Side-chain replacements in an antibody Fv against an ESAT-6-like protein from Listeria

The starting design was an antibody Fv set against a helical face of its target, an ESAT-6-like protein from Listeria.

Target sequence: MAGVVRLSPDELRSKSQTYDRSANEIDQILSTLTNLQNELHDIWEGQAMQQFEAQFGELKPKVQSFSDLLNQIGGQLRDVAQIVEETDQQIAGKMGFQ

Starting design: VH: DVQLVESGGGLVQPGGSRKLSCAASGFTFKVYDMHWVRQAPEKGLEWVAYISDDGTITYYADTVKGRFTISRDNPKNTLFLQMTSLRSEDTAMYYCARHGYQRNNYTFAMGVWGAGTTVTVSS VL: DIQLTQSPASLAVSLGQRVTISCRASESVSLGSKNRLQWYQQKPGQPPKLLIYAASNLQSGVPARFSGSGSGTDFSLNIHPVEEDDIAMYFCQQGFTNPLTFGGGTKLEIK

Structure prediction before any mutation:
Amino acid sequence: MAGVVRLSPDELRSKSQTYDRSANEIDQILSTLTNLQNELHDIWEGQAMQQFEAQFGELKPKVQSFSDLLNQIGGQLRDVAQIVEETDQQIAGKMGFQ
Amino acid sequence: DVQLVESGGGLVQPGGSRKLSCAASGFTFKVYDMHWVRQAPEKGLEWVAYISDDGTITYYADTVKGRFTISRDNPKNTLFLQMTSLRSEDTAMYYCARHGYQRNNYTFAMGVWGAGTTVTVSS
Amino acid sequence: DIQLTQSPASLAVSLGQRVTISCRASESVSLGSKNRLQWYQQKPGQPPKLLIYAASNLQSGVPARFSGSGSGTDFSLNIHPVEEDDIAMYFCQQGFTNPLTFGGGTKLEIK
């Protein structure tokens, strides 16, 4: 009654992929912008460029942290999926000694 | 006993069409992203296409874009690759591959592969 | 597109020796601590088999004599000790950006 948990390991693994796909898209955007920043550095000189580089340097680690968090959530969902599978197998093994 | 079995290969003339199938068993197909990868005779591997678990996201290599269509029929546990306007350079062994779900799945590793089916484009 | 260059293209070693295969990417396939680089083994007449994912993580069921390392643009697959069963082609693969790409392969033979 209360406390019944319905979890599908395969559904948890499927939903976890949305987090990893989103993180990968963010990482691709960040890589693209990092490459562009390097190109601009080679062709743009002066204090305005230095300030622009500083702003990007502050932004980049924040975006990386968000992307890393999405991957961590994906991994945690997969860890839960593994636990549910192992628990179900342990319960099935116990059912034979009634 | 996770298994992927490709079929539908064979000889086809340039400009022709061919639809490959990949039958999945031993796992819940509808919750896994899938890939097609090809290997020309005596050559390396070339990624061809990707499809998300629900079929709403697809990506293609530039070499096949506009000519090949990846699709899936989740109730039938089947992945497809519809090929049109075939060229001699499309001659290859075609593998279907399951997207990995390891803890670090962000890597786009392909952990399960079929045995492949050969498409030969020749007159 | 990110090109992956493997070296050597082929090599032959004695049983029990150490093999190191290099994979160099034309652009970084890493961001922060995430390395989107895989290694596959392909024996004659067989499909590829995943060995290493995320540069250094051993796939389940793969012997511990395989290991991977590297980050950024430079990666290595190490096999030690080499056994008869290791006669195969080895491919690296980047999963950082579409299109996904593979290295040209390295053929390993036993003398």

Residues were numbered sequentially along each chain, not by an antibody convention. The heavy-chain loops lay along the target from D10 to N24 and reached across to N71, G75, R78 and D79. The light-chain loops covered target N24 to S31, with light-chain K34 forming salt bridges to target D27 and D68. All structures and outcomes were computed, and none was measured.

The first mutant combined heavy-chain V31I/D53E with light-chain R36Y. V31 had packed on target D10 and S14, D53 had hydrogen-bonded to S14, and R36 had engaged N24 and formed a salt bridge with D27. On a first look, predicted binding improved, and this mutant became the current lead. I31 added packing on target R13 and a backbone hydrogen bond to Q17, while the longer E53 gained a salt bridge to R21. Y36 packed on target N24 and hydrogen-bonded to D27, and light-chain F96 gained contacts nearby. Extra reach probably helped, though no replacement could be credited alone.

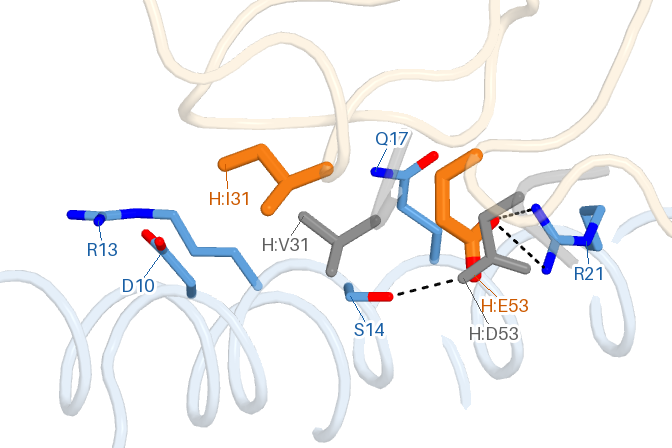
Heavy-chain V31I/D53E beside target D10, R13, S14, Q17 and R21, with old side chains gray, new ones orange and target residues blue. Throughout, dashed lines are the polar contacts of just the one model drawn; the text follows the consensus of the predictions, so the two can differ.

Heavy-chain Y50F/Y106K was next paired with light-chain Y36I. Y50 had only grazed target R21, and Y106 had grazed D20 and N71, whereas Y36 had held N24 and D27. The predicted consequence was much weaker binding, and no reliable pose emerged. Isoleucine could not supply the hydrogen bond to target D27, one possible cause among several.

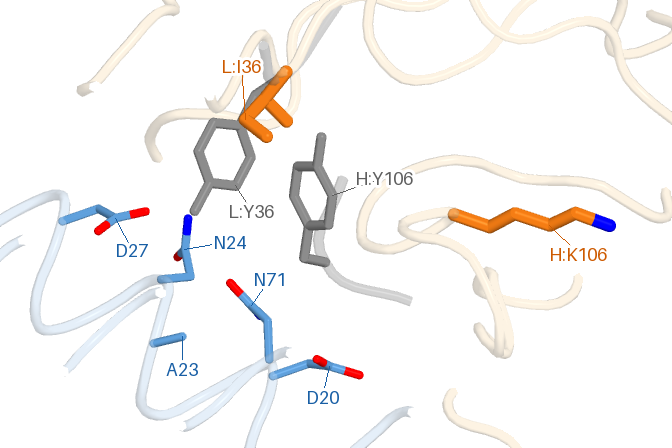
Heavy-chain Y106K and light-chain Y36I, overlaid on the earlier pose, near target D20, N24, D27 and N71.

Heavy-chain Y50S/E53Y with light-chain F96R altered the marginal Y50, the glutamate that bound target S14 and R21, and a ring that lay on target D27, Q28 and S31. These replacements were expected to lower affinity sharply, and the Fv could not be placed with confidence. Removing both a salt bridge and aromatic packing plausibly cost too much.

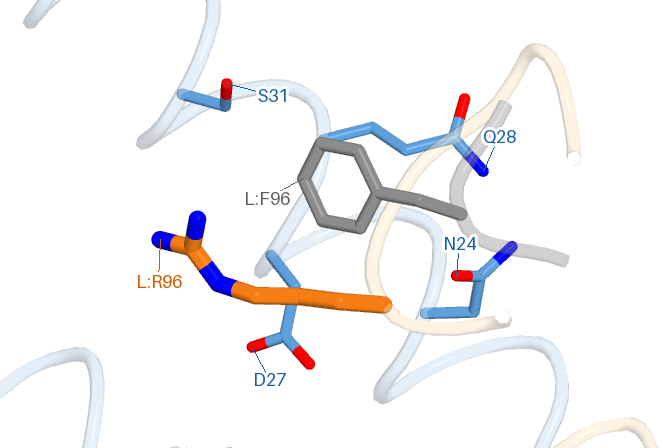
Light-chain F96R with target N24, D27, Q28 and S31.

Light-chain F96Y was then tested alone. Besides its ring packing, F96 had made backbone hydrogen bonds to target N24 and Q28. The mutant showed far poorer predicted binding and no dependable pose. Since tyrosine adds only a hydroxyl, the site appeared to have little tolerance for extra length or polarity.

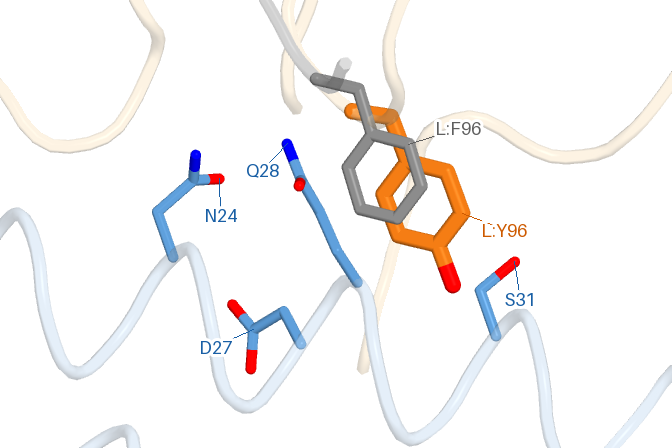
Light-chain F96Y with target N24, D27, Q28 and S31.

Heavy-chain F108E replaced a ring that had only brushed target N24. The replacement seemed, in the model, to hurt binding. E108 was just as peripheral, but light-chain F96 lost its backbone hydrogen bond to target N24, suggesting that F108 helped to support the neighbouring loop.

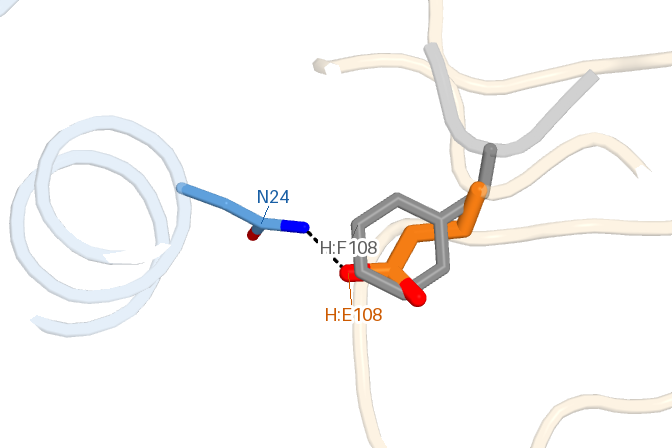
Heavy-chain F108E beside target N24.

Heavy-chain N105Y was combined with light-chain T97S. N105 had scarcely reached target D20 and R78, and T97 had hydrogen-bonded to Q28. The computed consequence was better binding, and the pair was carried into the current lead. Y105 packed on target N71, S97 packed on Q28 without the hydrogen bond, and light-chain L31 gained contact with Q64. The larger ring may have filled unused space, although neither replacement was tested separately.

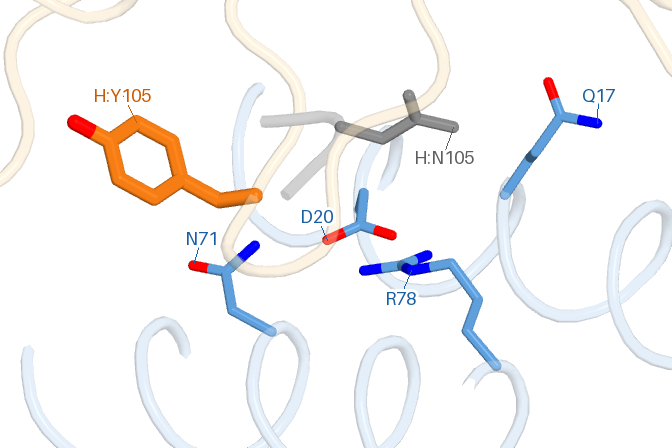
Heavy-chain N105Y among target Q17, D20, N71 and R78.

Heavy-chain D33Q/F108Q changed an aspartate that had formed a salt bridge with target R21 and a ring that now packed on N24. The pair was expected to lower affinity. Q33 hydrogen-bonded to target Q17 instead, Q108 made only glancing contact with N24, and heavy-chain Y105 and Y106 exchanged partners. The neutral amides probably could not make up for the lost charge pairing and ring packing.

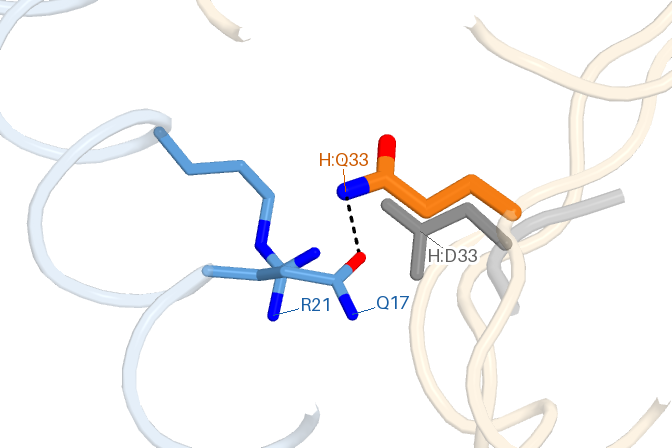
Heavy-chain D33Q with target Q17 and R21.

Heavy-chain I31A with light-chain F96I shrank the residues that had packed on target D10, R13 and S14 and on target D27, Q28 and S31, respectively. This mutant showed much poorer predicted binding. A31 and I96 retained only backbone hydrogen bonds, to target Q17 and Q28, and light-chain Y36 no longer packed on N24. Small gains elsewhere apparently could not offset the lost side-chain packing.

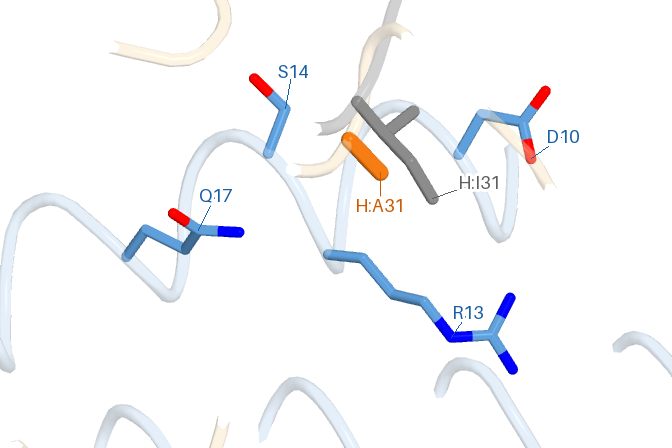
Heavy-chain I31A with target D10, R13, S14 and Q17.

Heavy-chain R103E reversed the charge of a residue that had formed a salt bridge with target D79 and a backbone hydrogen bond with R78. In the model it appeared to damage binding severely, leaving no trustworthy pose. A glutamate here would have faced the carboxylate of target D79, so repulsion probably replaced attraction.

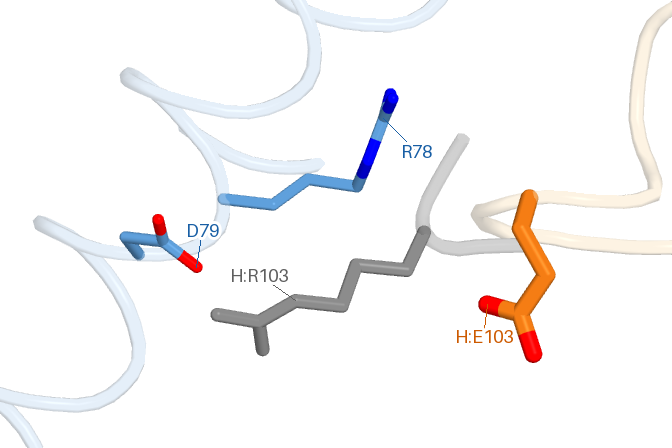
Heavy-chain R103E beside target R78 and D79.

Heavy-chain Y106R concerned a tyrosine that, in the current lead, hydrogen-bonded to target Q17 and packed on Q17, D20 and R21. The predicted result was a large loss of binding, with the pose unresolved. Although arginine might have paired with target D20, it sacrificed the ring and may have brought positive charge too near R21.

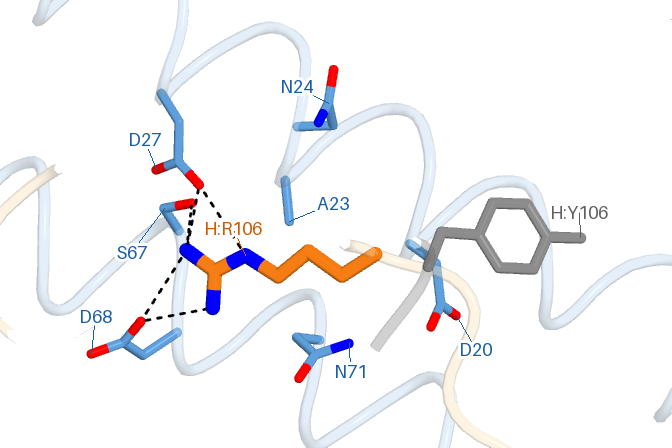
Heavy-chain Y106R with target D20, A23, N24, D27, S67, D68 and N71.

Heavy-chain T28Y was joined to light-chain K34Y/F96T. T28 had been only marginally in touch with target D10, K34 had bound D27, S67, D68 and N71, and F96 had covered D27, Q28 and S31. Affinity was expected to fall steeply, and no convincing arrangement was found. Losing the lysine's charge between target acids, or the ring at light-chain position 96, could each have been responsible.

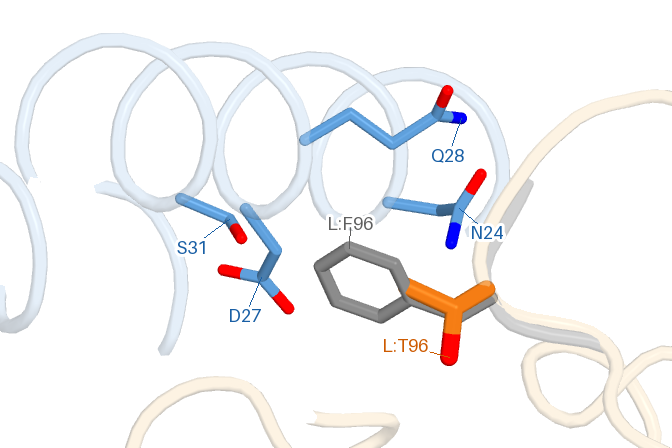
Light-chain F96T, overlaid on the earlier pose, with target N24, D27, Q28 and S31.

Heavy-chain E53D accompanied light-chain L31S/F96Y. E53 had bound target S14 and R21, L31 had packed on D27, L30 and Q64, and F96 had lain on its usual patch. The mutant showed poorer predicted binding. D53 kept the hydrogen bond and salt bridge but not the packing on target S14, and light-chain S31 hydrogen-bonded to target D27 and Q64. Y96 kept only a backbone hydrogen bond to target Q28, making it the likeliest cause given its earlier result alone.

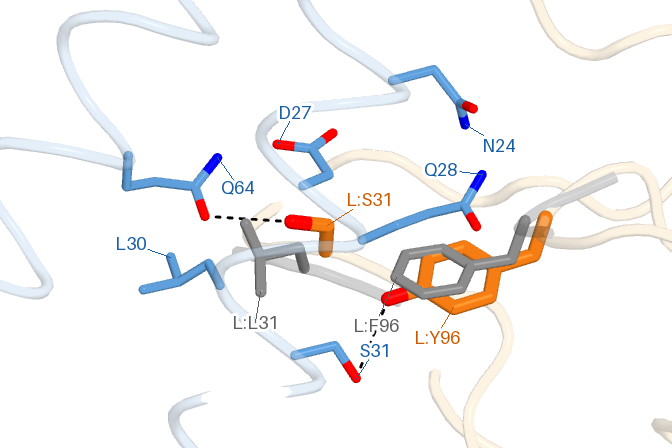
Light-chain L31S/F96Y with target N24, D27, Q28, L30, S31 and Q64.

Heavy-chain Y106R/F108T replaced the rings that had rested on target Q17, D20 and R21 and on target N24. Modelled binding seemed to suffer greatly. R106 packed on target D20 but lay close to the like-charged R21, supporting the repulsion suspected earlier. T108 made no stable target contact, and light-chain L31 and S97 lost their packing on target Q64 and Q28.

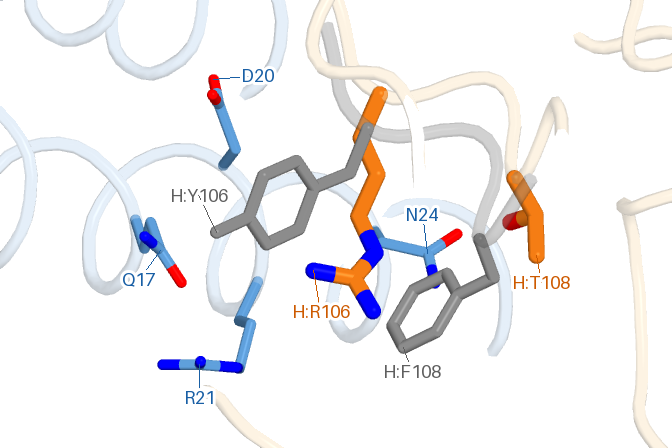
Heavy-chain Y106R/F108T with target Q17, D20, R21 and N24.

Light-chain L31S was then examined by itself, removing the leucine that had packed on target D27, L30 and Q64. The predicted effect was stronger binding, and the mutant became the current lead. The serine gave up target L30 but hydrogen-bonded to D27 and Q64 while still packing on D27. A small hydroxyl evidently suited these polar neighbours better, which also implied that the earlier combination had been held back by its other replacements.

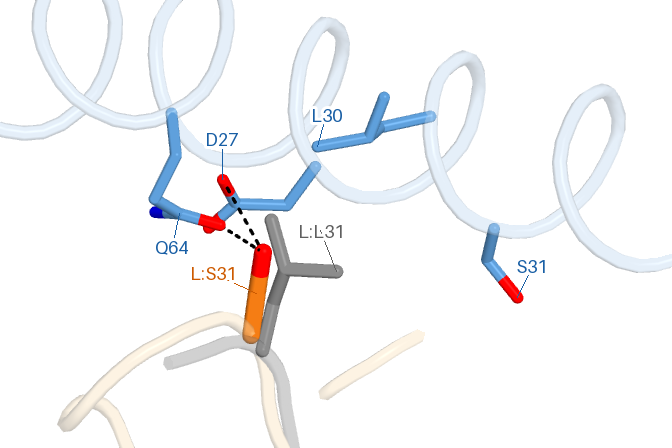
Light-chain L31S with target D27, L30, S31 and Q64.

Light-chain Y36K/F96N/S97R changed residues that had together covered target N24, D27, Q28 and S31. It was expected to reduce affinity greatly. K36 hydrogen-bonded to target N24 and formed a salt bridge with D27, and R97 hydrogen-bonded to target S31, but N96 hardly met the surface. Heavy-chain R103 also lost target R78 and D79, and Y106 lost D20. Removing the rings may have shifted the whole Fv, outweighing the new polar bonds.

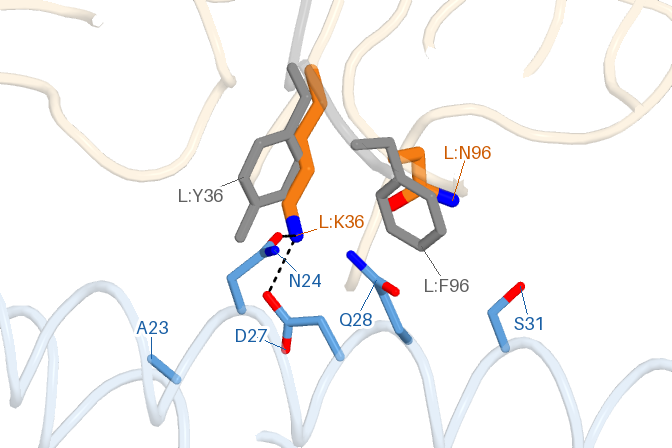
Light-chain Y36K/F96N with target A23, N24, D27, Q28 and S31.

Heavy-chain Y106H with light-chain Y36T replaced tyrosines that had packed on target D20 and on target N24 and D27, respectively. This mutant showed far poorer predicted binding. H106 moved to target N71, T36 had no lasting contact, and heavy-chain I31, R103 and F108 each lost an interaction. Threonine was probably too short to reach the helix, though the histidine may also have contributed.

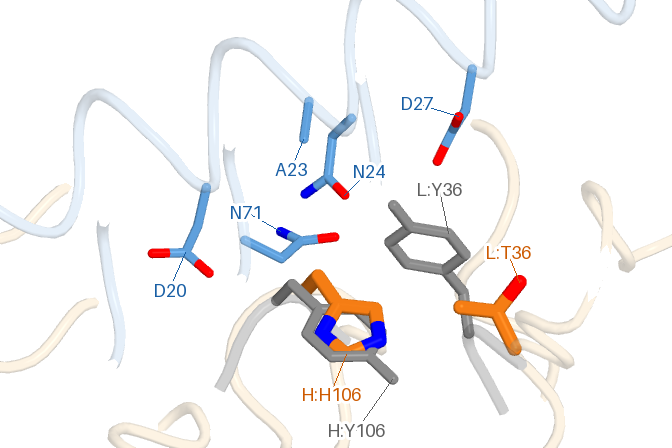
Heavy-chain Y106H and light-chain Y36T with target D20, A23, N24, D27 and N71.

The best design overall carried heavy-chain V31I/D53E/N105Y and light-chain L31S/R36Y/T97S. Its predicted binding was far better than that of the starting design, although the modelled interface was only moderately confident. Y105 was not among its final contacts, so packing on target N71 did not fully explain the earlier gain.

Final design: VH: DVQLVESGGGLVQPGGSRKLSCAASGFTFKIYDMHWVRQAPEKGLEWVAYISEDGTITYYADTVKGRFTISRDNPKNTLFLQMTSLRSEDTAMYYCARHGYQRNYYTFAMGVWGAGTTVTVSS VL: DIQLTQSPASLAVSLGQRVTISCRASESVSSGSKNYLQWYQQKPGQPPKLLIYAASNLQSGVPARFSGSGSGTDFSLNIHPVEEDDIAMYFCQQGFSNPLTFGGGTKLEIK

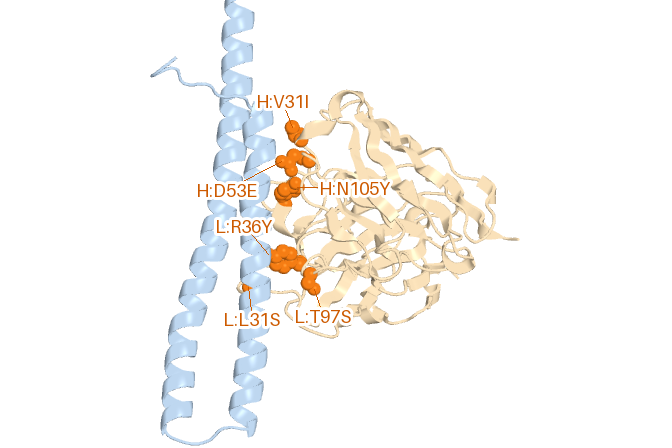
The final complex, with the target pale blue, the binder pale orange and side chains that differ from the start as orange spheres.

The predictions favored a binder that matched the target's charges locally: acidic heavy-chain D33 and E53 at target R21, heavy-chain R103 at target D79, and light-chain K34 between target D27 and D68. They also favored broad packing on the polar helix, with heavy-chain I31 over target D10, R13 and S14, heavy-chain Y106 and F108 at target D20 and N24, and light-chain Y36 and F96 across target N24 to S31. Beside target D27 and Q64, light-chain position 31 did better with a small hydrogen-bonding serine than with leucine. The clearest things to avoid, each predicted to weaken binding on its own, were glutamate at heavy-chain 103 or 108, arginine at heavy-chain 106, and even an added hydroxyl on light-chain F96, a residue that no mutant changed without predicted loss.